Engineer: The target is an HPt domain-containing protein from unclassified Desulfobacteraceae: MDHILDKQALMDMIDHNADLLKELIRLYLANLPKLMAQIKEGVLKKDGSMIEQPAHALKGMSYNISAQKIASAALTLEKTGRSNDLTQIQENYAVLEKEAQDLENVLNALLQSAG

The starting nanobody, numbered sequentially along its chain, is: QVQLVESGGGLVQAGDSLRLSCAASGRPIGKQDIGWFRQALGKEREFVAVIGGVEDDTYYTDSVKGRFTISRDNAKNTVYLQMNSLKPEDTAVYYCARVFFVVDEISVPGGGVVYWGQGTQVTVSS

Predicted starting complex, target first:
Amino acid sequence: MDHILDKQALMDMIDHNADLLKELIRLYLANLPKLMAQIKEGVLKKDGSMIEQPAHALKGMSYNISAQKIASAALTLEKTGRSNDLTQIQENYAVLEKEAQDLENVLNALLQSAG
Amino acid sequence: QVQLVESGGGLVQAGDSLRLSCAASGRPIGKQDIGWFRQALGKEREFVAVIGGVEDDTYYTDSVKGRFTISRDNAKNTVYLQMNSLKPEDTAVYYCARVFFVVDEISVPGGGVVYWGQGTQVTVSS
């Protein structure tokens, strides 16, 4: 599945346990705004070193819930930050921001349907 | 149901080594962040070490840096904690856990435990 979240992979990972699903989602949603703010600060200051580390963290935690699209967008930001070649930073950040918003909506919907 | 089972604990002398194992039943633990925690009698459970699921990056609490090593063997579906130069202060019940950790060089943003193992006792006598 090439959508925002591979729900089947996530559910398989937690053996279809709804309480664990909710806990993973809550933990992700608790950390997402912090990482996005750190990345945005680096984008605004045009400082690749400020982008690389939080993008790396966002990539890792997104893999933890099988959210491949946002993880790929975060990887692009990580690479951009590492190279400090920010010529496409606005386009790359816009992609990440959209994926984060879409994922947040999906995760909130999953929390409500799980109960 | 996913369960984490710790083993390898025991009674040892100060200066000895032990290797703890954390085996997952049911599901592979590849791509999952797995951490070790410990709880001494009368104290709160504390973080010891974590290994990241994707890049196997590792982080340690200060009191064990240089003495403990966390590693992963995906073929055996197991995470290890190699504990060298053990001290009486390392005496505790050691727990492995599936964690959701966001770590970086400067700060560790909030994280948490998704589920715990059952624990294994480590006792280090002087």

Analyst: All structures and binding outcomes here are predictions from modeled complexes, not measurements.

Engineer: Briefly, what does Asp104 to Thr in the binder's CDR3 do to binding?

Analyst: It has essentially no predicted effect. Asp104 only grazes target Gln53, so there may be little to lose, although the variant's pose is too uncertain to say what Thr touches. The starting design remains the incumbent.

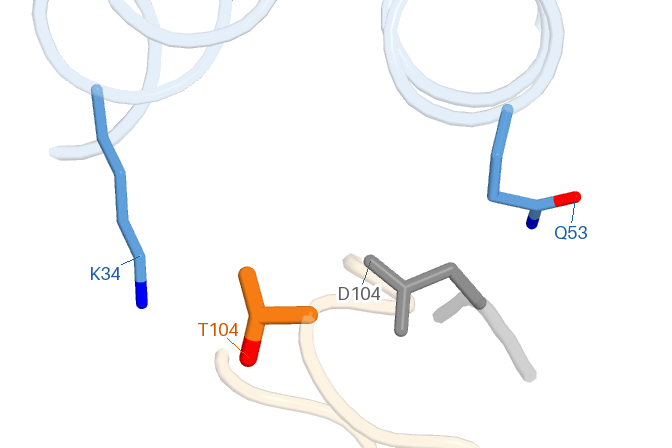
Binder Asp104 to Thr near target Lys34 and Gln53, with the old side chain gray, the new one orange and target residues blue. Only one of the repeated predictions is pictured each time, with dashes for its possible hydrogen bonds; the text counts only contacts that most of the models share.

Engineer: Describe how the Arg27 to Glu variant, in CDR1, binds compared with the incumbent.

Analyst: It is predicted to bind more weakly, so Arg stays. Binder Arg27 forms a salt bridge with target Asp15 and a hydrogen bond to the backbone of target Asp12. Glu cannot be placed reliably, but reversing the charge plausibly turns attraction to this acidic patch into repulsion.

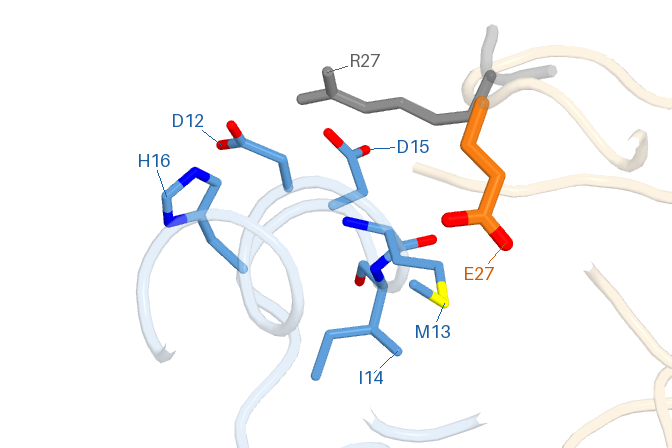
Binder Arg27 to Glu beside target Asp12 through His16.

Engineer: Can I order Asp57 to Ser, in CDR2, without worrying about losing binding?

Analyst: No, binding is expected to drop, and the incumbent stands. Binder Asp57 just brushes target His56, and the variant has no dependable pose, so the contacts don't explain the loss.

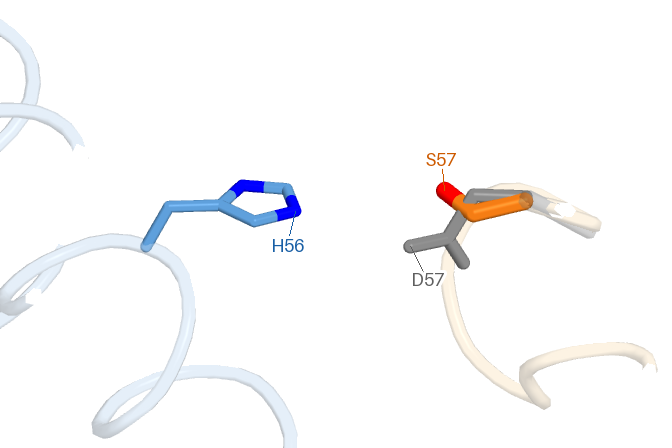
Binder Asp57 to Ser with target His56.

Engineer: In short, how does Glu105 to His in CDR3 affect binding?

Analyst: Predicted binding stays about the same. His rests against target Gln53, which Glu hardly reaches, but the closer contact with this polar side chain seems to add little. The change is not kept.

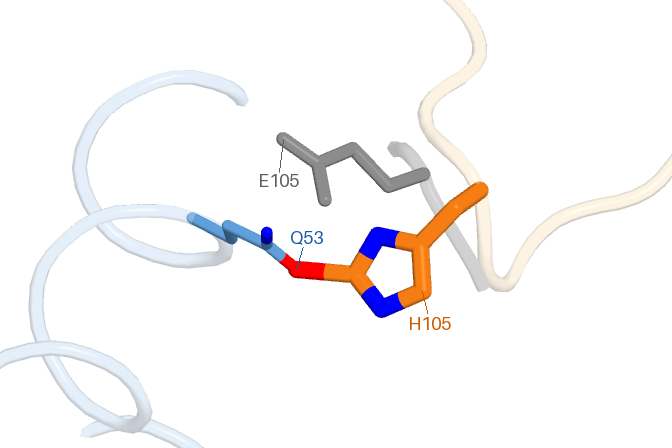
Binder Glu105 to His with target Gln53.

Engineer: How does Val114 to Gln, also in CDR3, compare with the incumbent?

Analyst: It is predicted to bind far more tightly and becomes the incumbent. Val lies against target Leu20 and Leu24. Gln keeps the Leu20 contact, and its longer, amide-tipped side chain hydrogen-bonds to the backbone of target Met13, which Val's cannot do.

The pose also shifts. Binder Phe100 leaves target Leu27 and Tyr28 for Met13 and Ile14, while binder Phe101 meets target Leu24. The gain may reflect both the new bond and the reseated rings.

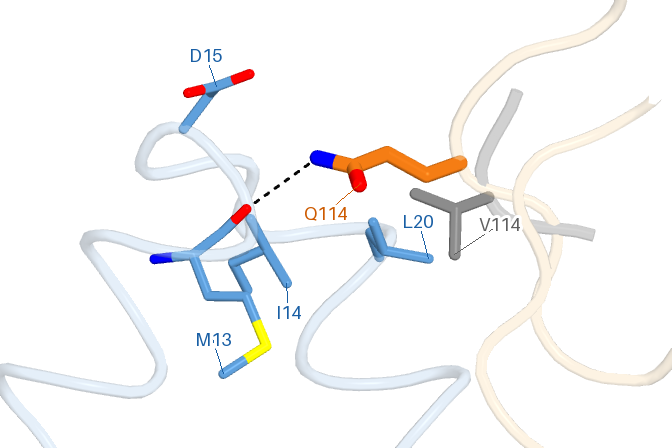
Binder Val114 to Gln among target Met13, Ile14, Asp15 and Leu20.

Engineer: Can I order Gly112 to Leu in CDR3 without sacrificing binding?

Analyst: Yes, binding is predicted to improve, and Leu112 joins Gln114 in the incumbent. Gly skims target Glu23, Leu24 and Leu27, whereas Leu nestles against all three, probably covering nonpolar helix surface that Gly leaves open. The backbone hydrogen bond to target Asn64 also passes from binder Phe100 to Phe101.

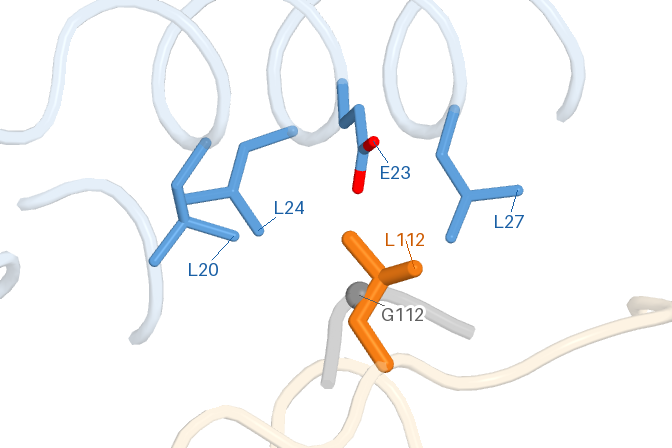
Binder Gly112 to Leu with target Leu20, Glu23, Leu24 and Leu27.

Engineer: Briefly, what about Val54 to Ser in CDR2?

Analyst: It impairs predicted binding, so Val stays. Both residues contact target Tyr63, but small, polar Ser is probably a poorer partner for an aromatic ring. Binder Phe101 also loses its backbone hydrogen bond to target Asn64.

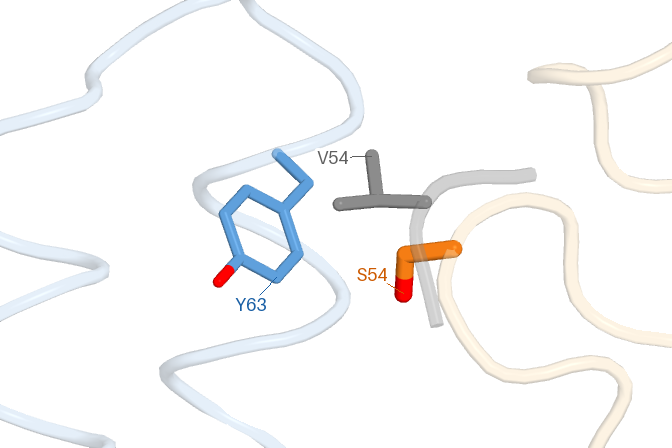
Binder Val54 to Ser with target Tyr63.

Engineer: Describe how Phe101 to Leu, in CDR3, binds relative to the incumbent.

Analyst: It binds more weakly in the predictions and is set aside. Phe101 sits among target Leu24, Leu27, Tyr28, Met61, Asn64 and Ile65. Leu retains the backbone bond to Asn64 but loses that packing. Being hydrophobic is apparently not enough, and this largely nonpolar patch seems to need the ring's breadth.

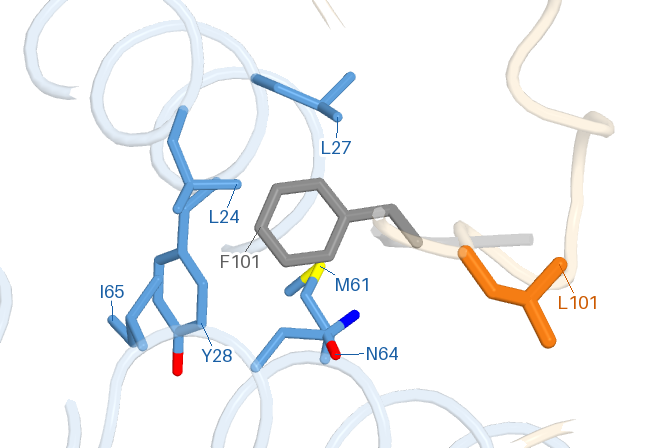
Binder Phe101 to Leu among target Leu24, Leu27, Tyr28, Met61, Asn64 and Ile65.

Engineer: Can I order Lys31 to Asn in CDR1 together with Val102 to Ile in CDR3 without losing binding?

Analyst: Yes, binding is expected to improve, and both enter the incumbent. Neither position holds a steady target contact before or after, but neighboring binder Val103 gains packing against target His56 and Gly60. That suggests an indirect effect on loop shape, which cannot be credited to either change alone.

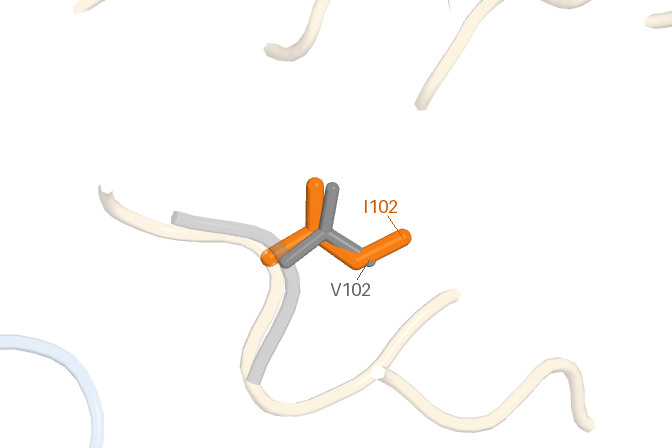
Binder Val102 to Ile, with no target residue close enough to draw.

Engineer: In brief, what do Glu105 to Gly and Ser107 to Thr do together in CDR3?

Analyst: They impair predicted binding, and neither is kept. Position 105 has no lasting target contact either way. Ser107 lightly touches target Asn31, Leu35 and Ala57, while Thr grazes Gln53 and Ala57. Elsewhere, binder Glu55 loses its hydrogen bond to target Tyr63, and binder Asp57 its packing against target His56. Those CDR2 losses may explain the drop, but which change causes them is unresolved.

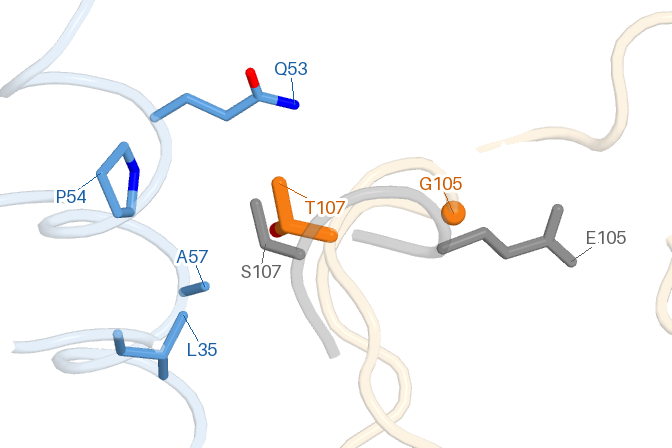
Binder Glu105 to Gly and Ser107 to Thr with target Leu35, Gln53, Pro54 and Ala57.

Engineer: How does Gly30 to Ser in CDR1 compare with the incumbent?

Analyst: It is predicted to bind about as well. Neither residue engages the target consistently, which fits a neutral result. The incumbent keeps Gly.

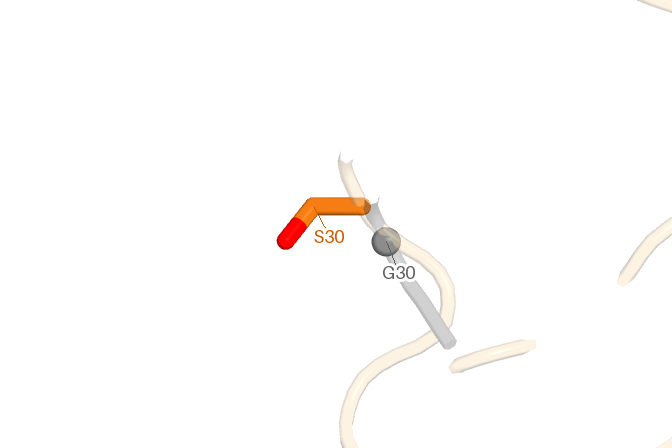
Binder Gly30 to Ser, with no target residue close enough to draw.

Engineer: Can I order Asp33 to Phe in CDR1 plus Tyr115 to Asn in CDR3 without worrying about binding?

Analyst: No, predicted binding falls sharply, so both are dropped. Phe leans on target Tyr63 and Asn64 but cannot make Asp's hydrogen bond to Asn64, and Asn115 loses Tyr's hydrogen bond to target Asp15.

The pose moves too. Binder Arg98 and Phe100 gain contacts with target Met13, but binder Val54 leaves target Tyr63, and binder Glu55 loses its packing and salt bridge with target Lys59. This variant cannot separate the two changes' effects.

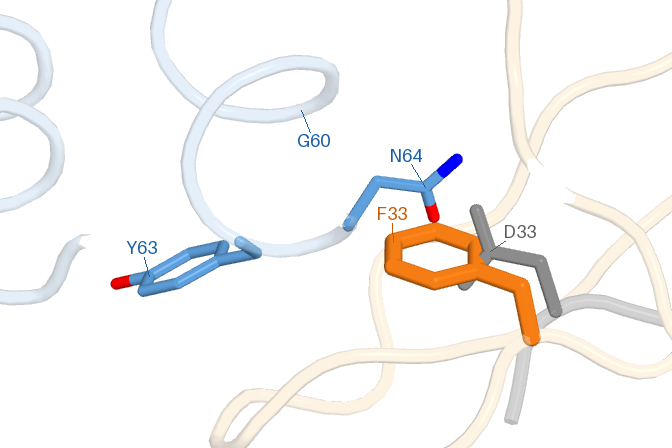
Binder Asp33 to Phe with target Gly60, Tyr63 and Asn64.

Engineer: Briefly, what does Gly110 to Ser in CDR3 do?

Analyst: It greatly impairs predicted binding, so Gly stays. Gly110 only brushes target Leu27, and Ser makes no stable contact, yet the binder repositions. Its Phe100 reaches target Met13 and its Ile102 reaches target Leu27 and Met61, while its Glu55 loses packing against target Lys59 and Tyr63 and the hydrogen bond to Tyr63. Glycine may allow a loop conformation that Ser disfavors.

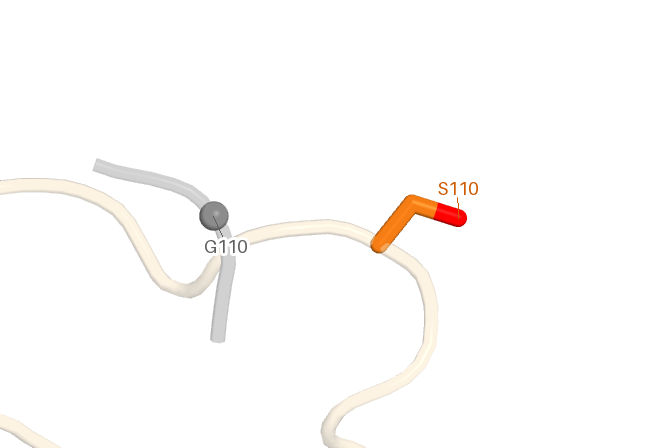
Binder Gly110 to Ser, with no target residue close enough to draw.

Engineer: Describe how Asp33 to Gln in CDR1 binds compared with the incumbent.

Analyst: Its predicted binding is weaker, and Asp is retained. Gln can form hydrogen bonds, but here it merely grazes target Asn64, perhaps because its length or lack of charge doesn't suit the site. Binder Arg27 gains a bond to the backbone of target Met13, but binder Glu55 again loses its packing against target Lys59 and its hold on Tyr63.

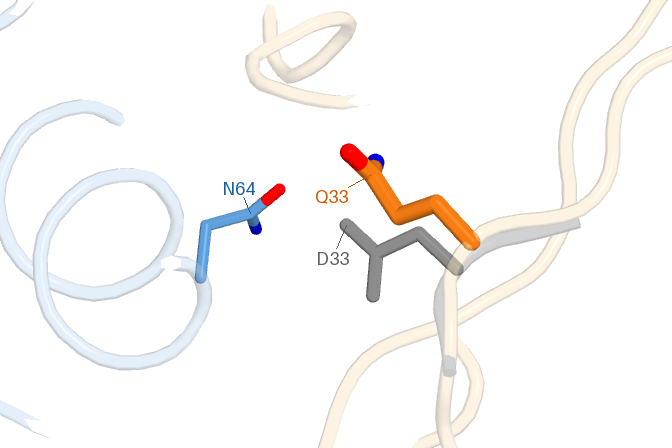
Binder Asp33 to Gln with target Asn64.

Engineer: Can I order Asp33 to Ser without giving up binding?

Analyst: No, a large drop is predicted, and the incumbent stands. Ser makes only glancing contact with target Asn64, probably being too short to replace Asp's hydrogen bond. Binder Phe100 and Gln114 gain contacts with target Met13, but binder Val54 comes off target Tyr63, and binder Glu55 loses its bond to that tyrosine and its packing against target Lys59. Every replacement tried for Asp33 loses both the Asn64 bond and CDR2 contacts, suggesting that Asp helps seat this side of the binder.

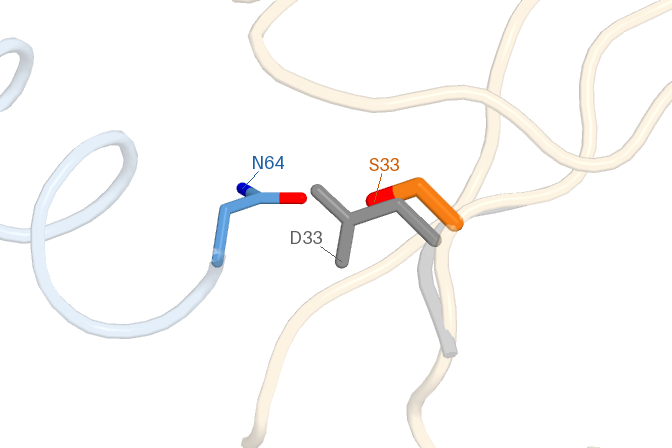
Binder Asp33 to Ser with target Asn64.

Engineer: Which design is best overall?

Analyst: The one carrying Lys31 to Asn, Val102 to Ile, Gly112 to Leu and Val114 to Gln. It is predicted to bind far better than the start, with a confidently modeled interface: QVQLVESGGGLVQAGDSLRLSCAASGRPIGNQDIGWFRQALGKEREFVAVIGGVEDDTYYTDSVKGRFTISRDNAKNTVYLQMNSLKPEDTAVYYCARVFFIVDEISVPGGLVQYWGQGTQVTVSS

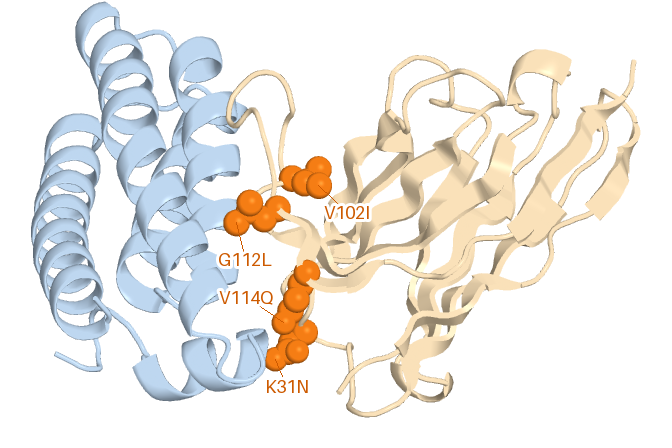
The whole final complex, with the target pale blue, the binder pale orange and side chains that differ from the start as orange spheres.

Engineer: What does this target want from a binder?

Analyst: The predictions favor a CDR3 that covers the target's nonpolar helix surfaces. That means a broad aromatic ring at 101, Phe100 beside it, and a nonpolar side chain such as Leu at 112. They also favor Asn31 and Ile102 as a pair, apparently for indirect reasons.

Around that core, they favor well-matched polar partners: binder Gln114 for the target backbone, at Ile14 in the final model, binder Arg27 for target Asp12 and Asp15, and binder Asp33 for target Asn64. Binder Tyr115 also bonds to Asp15, though its own contribution is not isolated. In CDR2, they favor nonpolar Val54 against target Tyr63, Asp57 by target His56, and poses that keep Glu55 on target Lys59 and Tyr63.

They argue against reversing the charge at binder position 27, replacing Asp33, shrinking Phe101, or putting Ser at 54, 57 or 110. Even a residue that hardly meets the target can matter, and contacts gained in one place need weighing against those lost across the interface.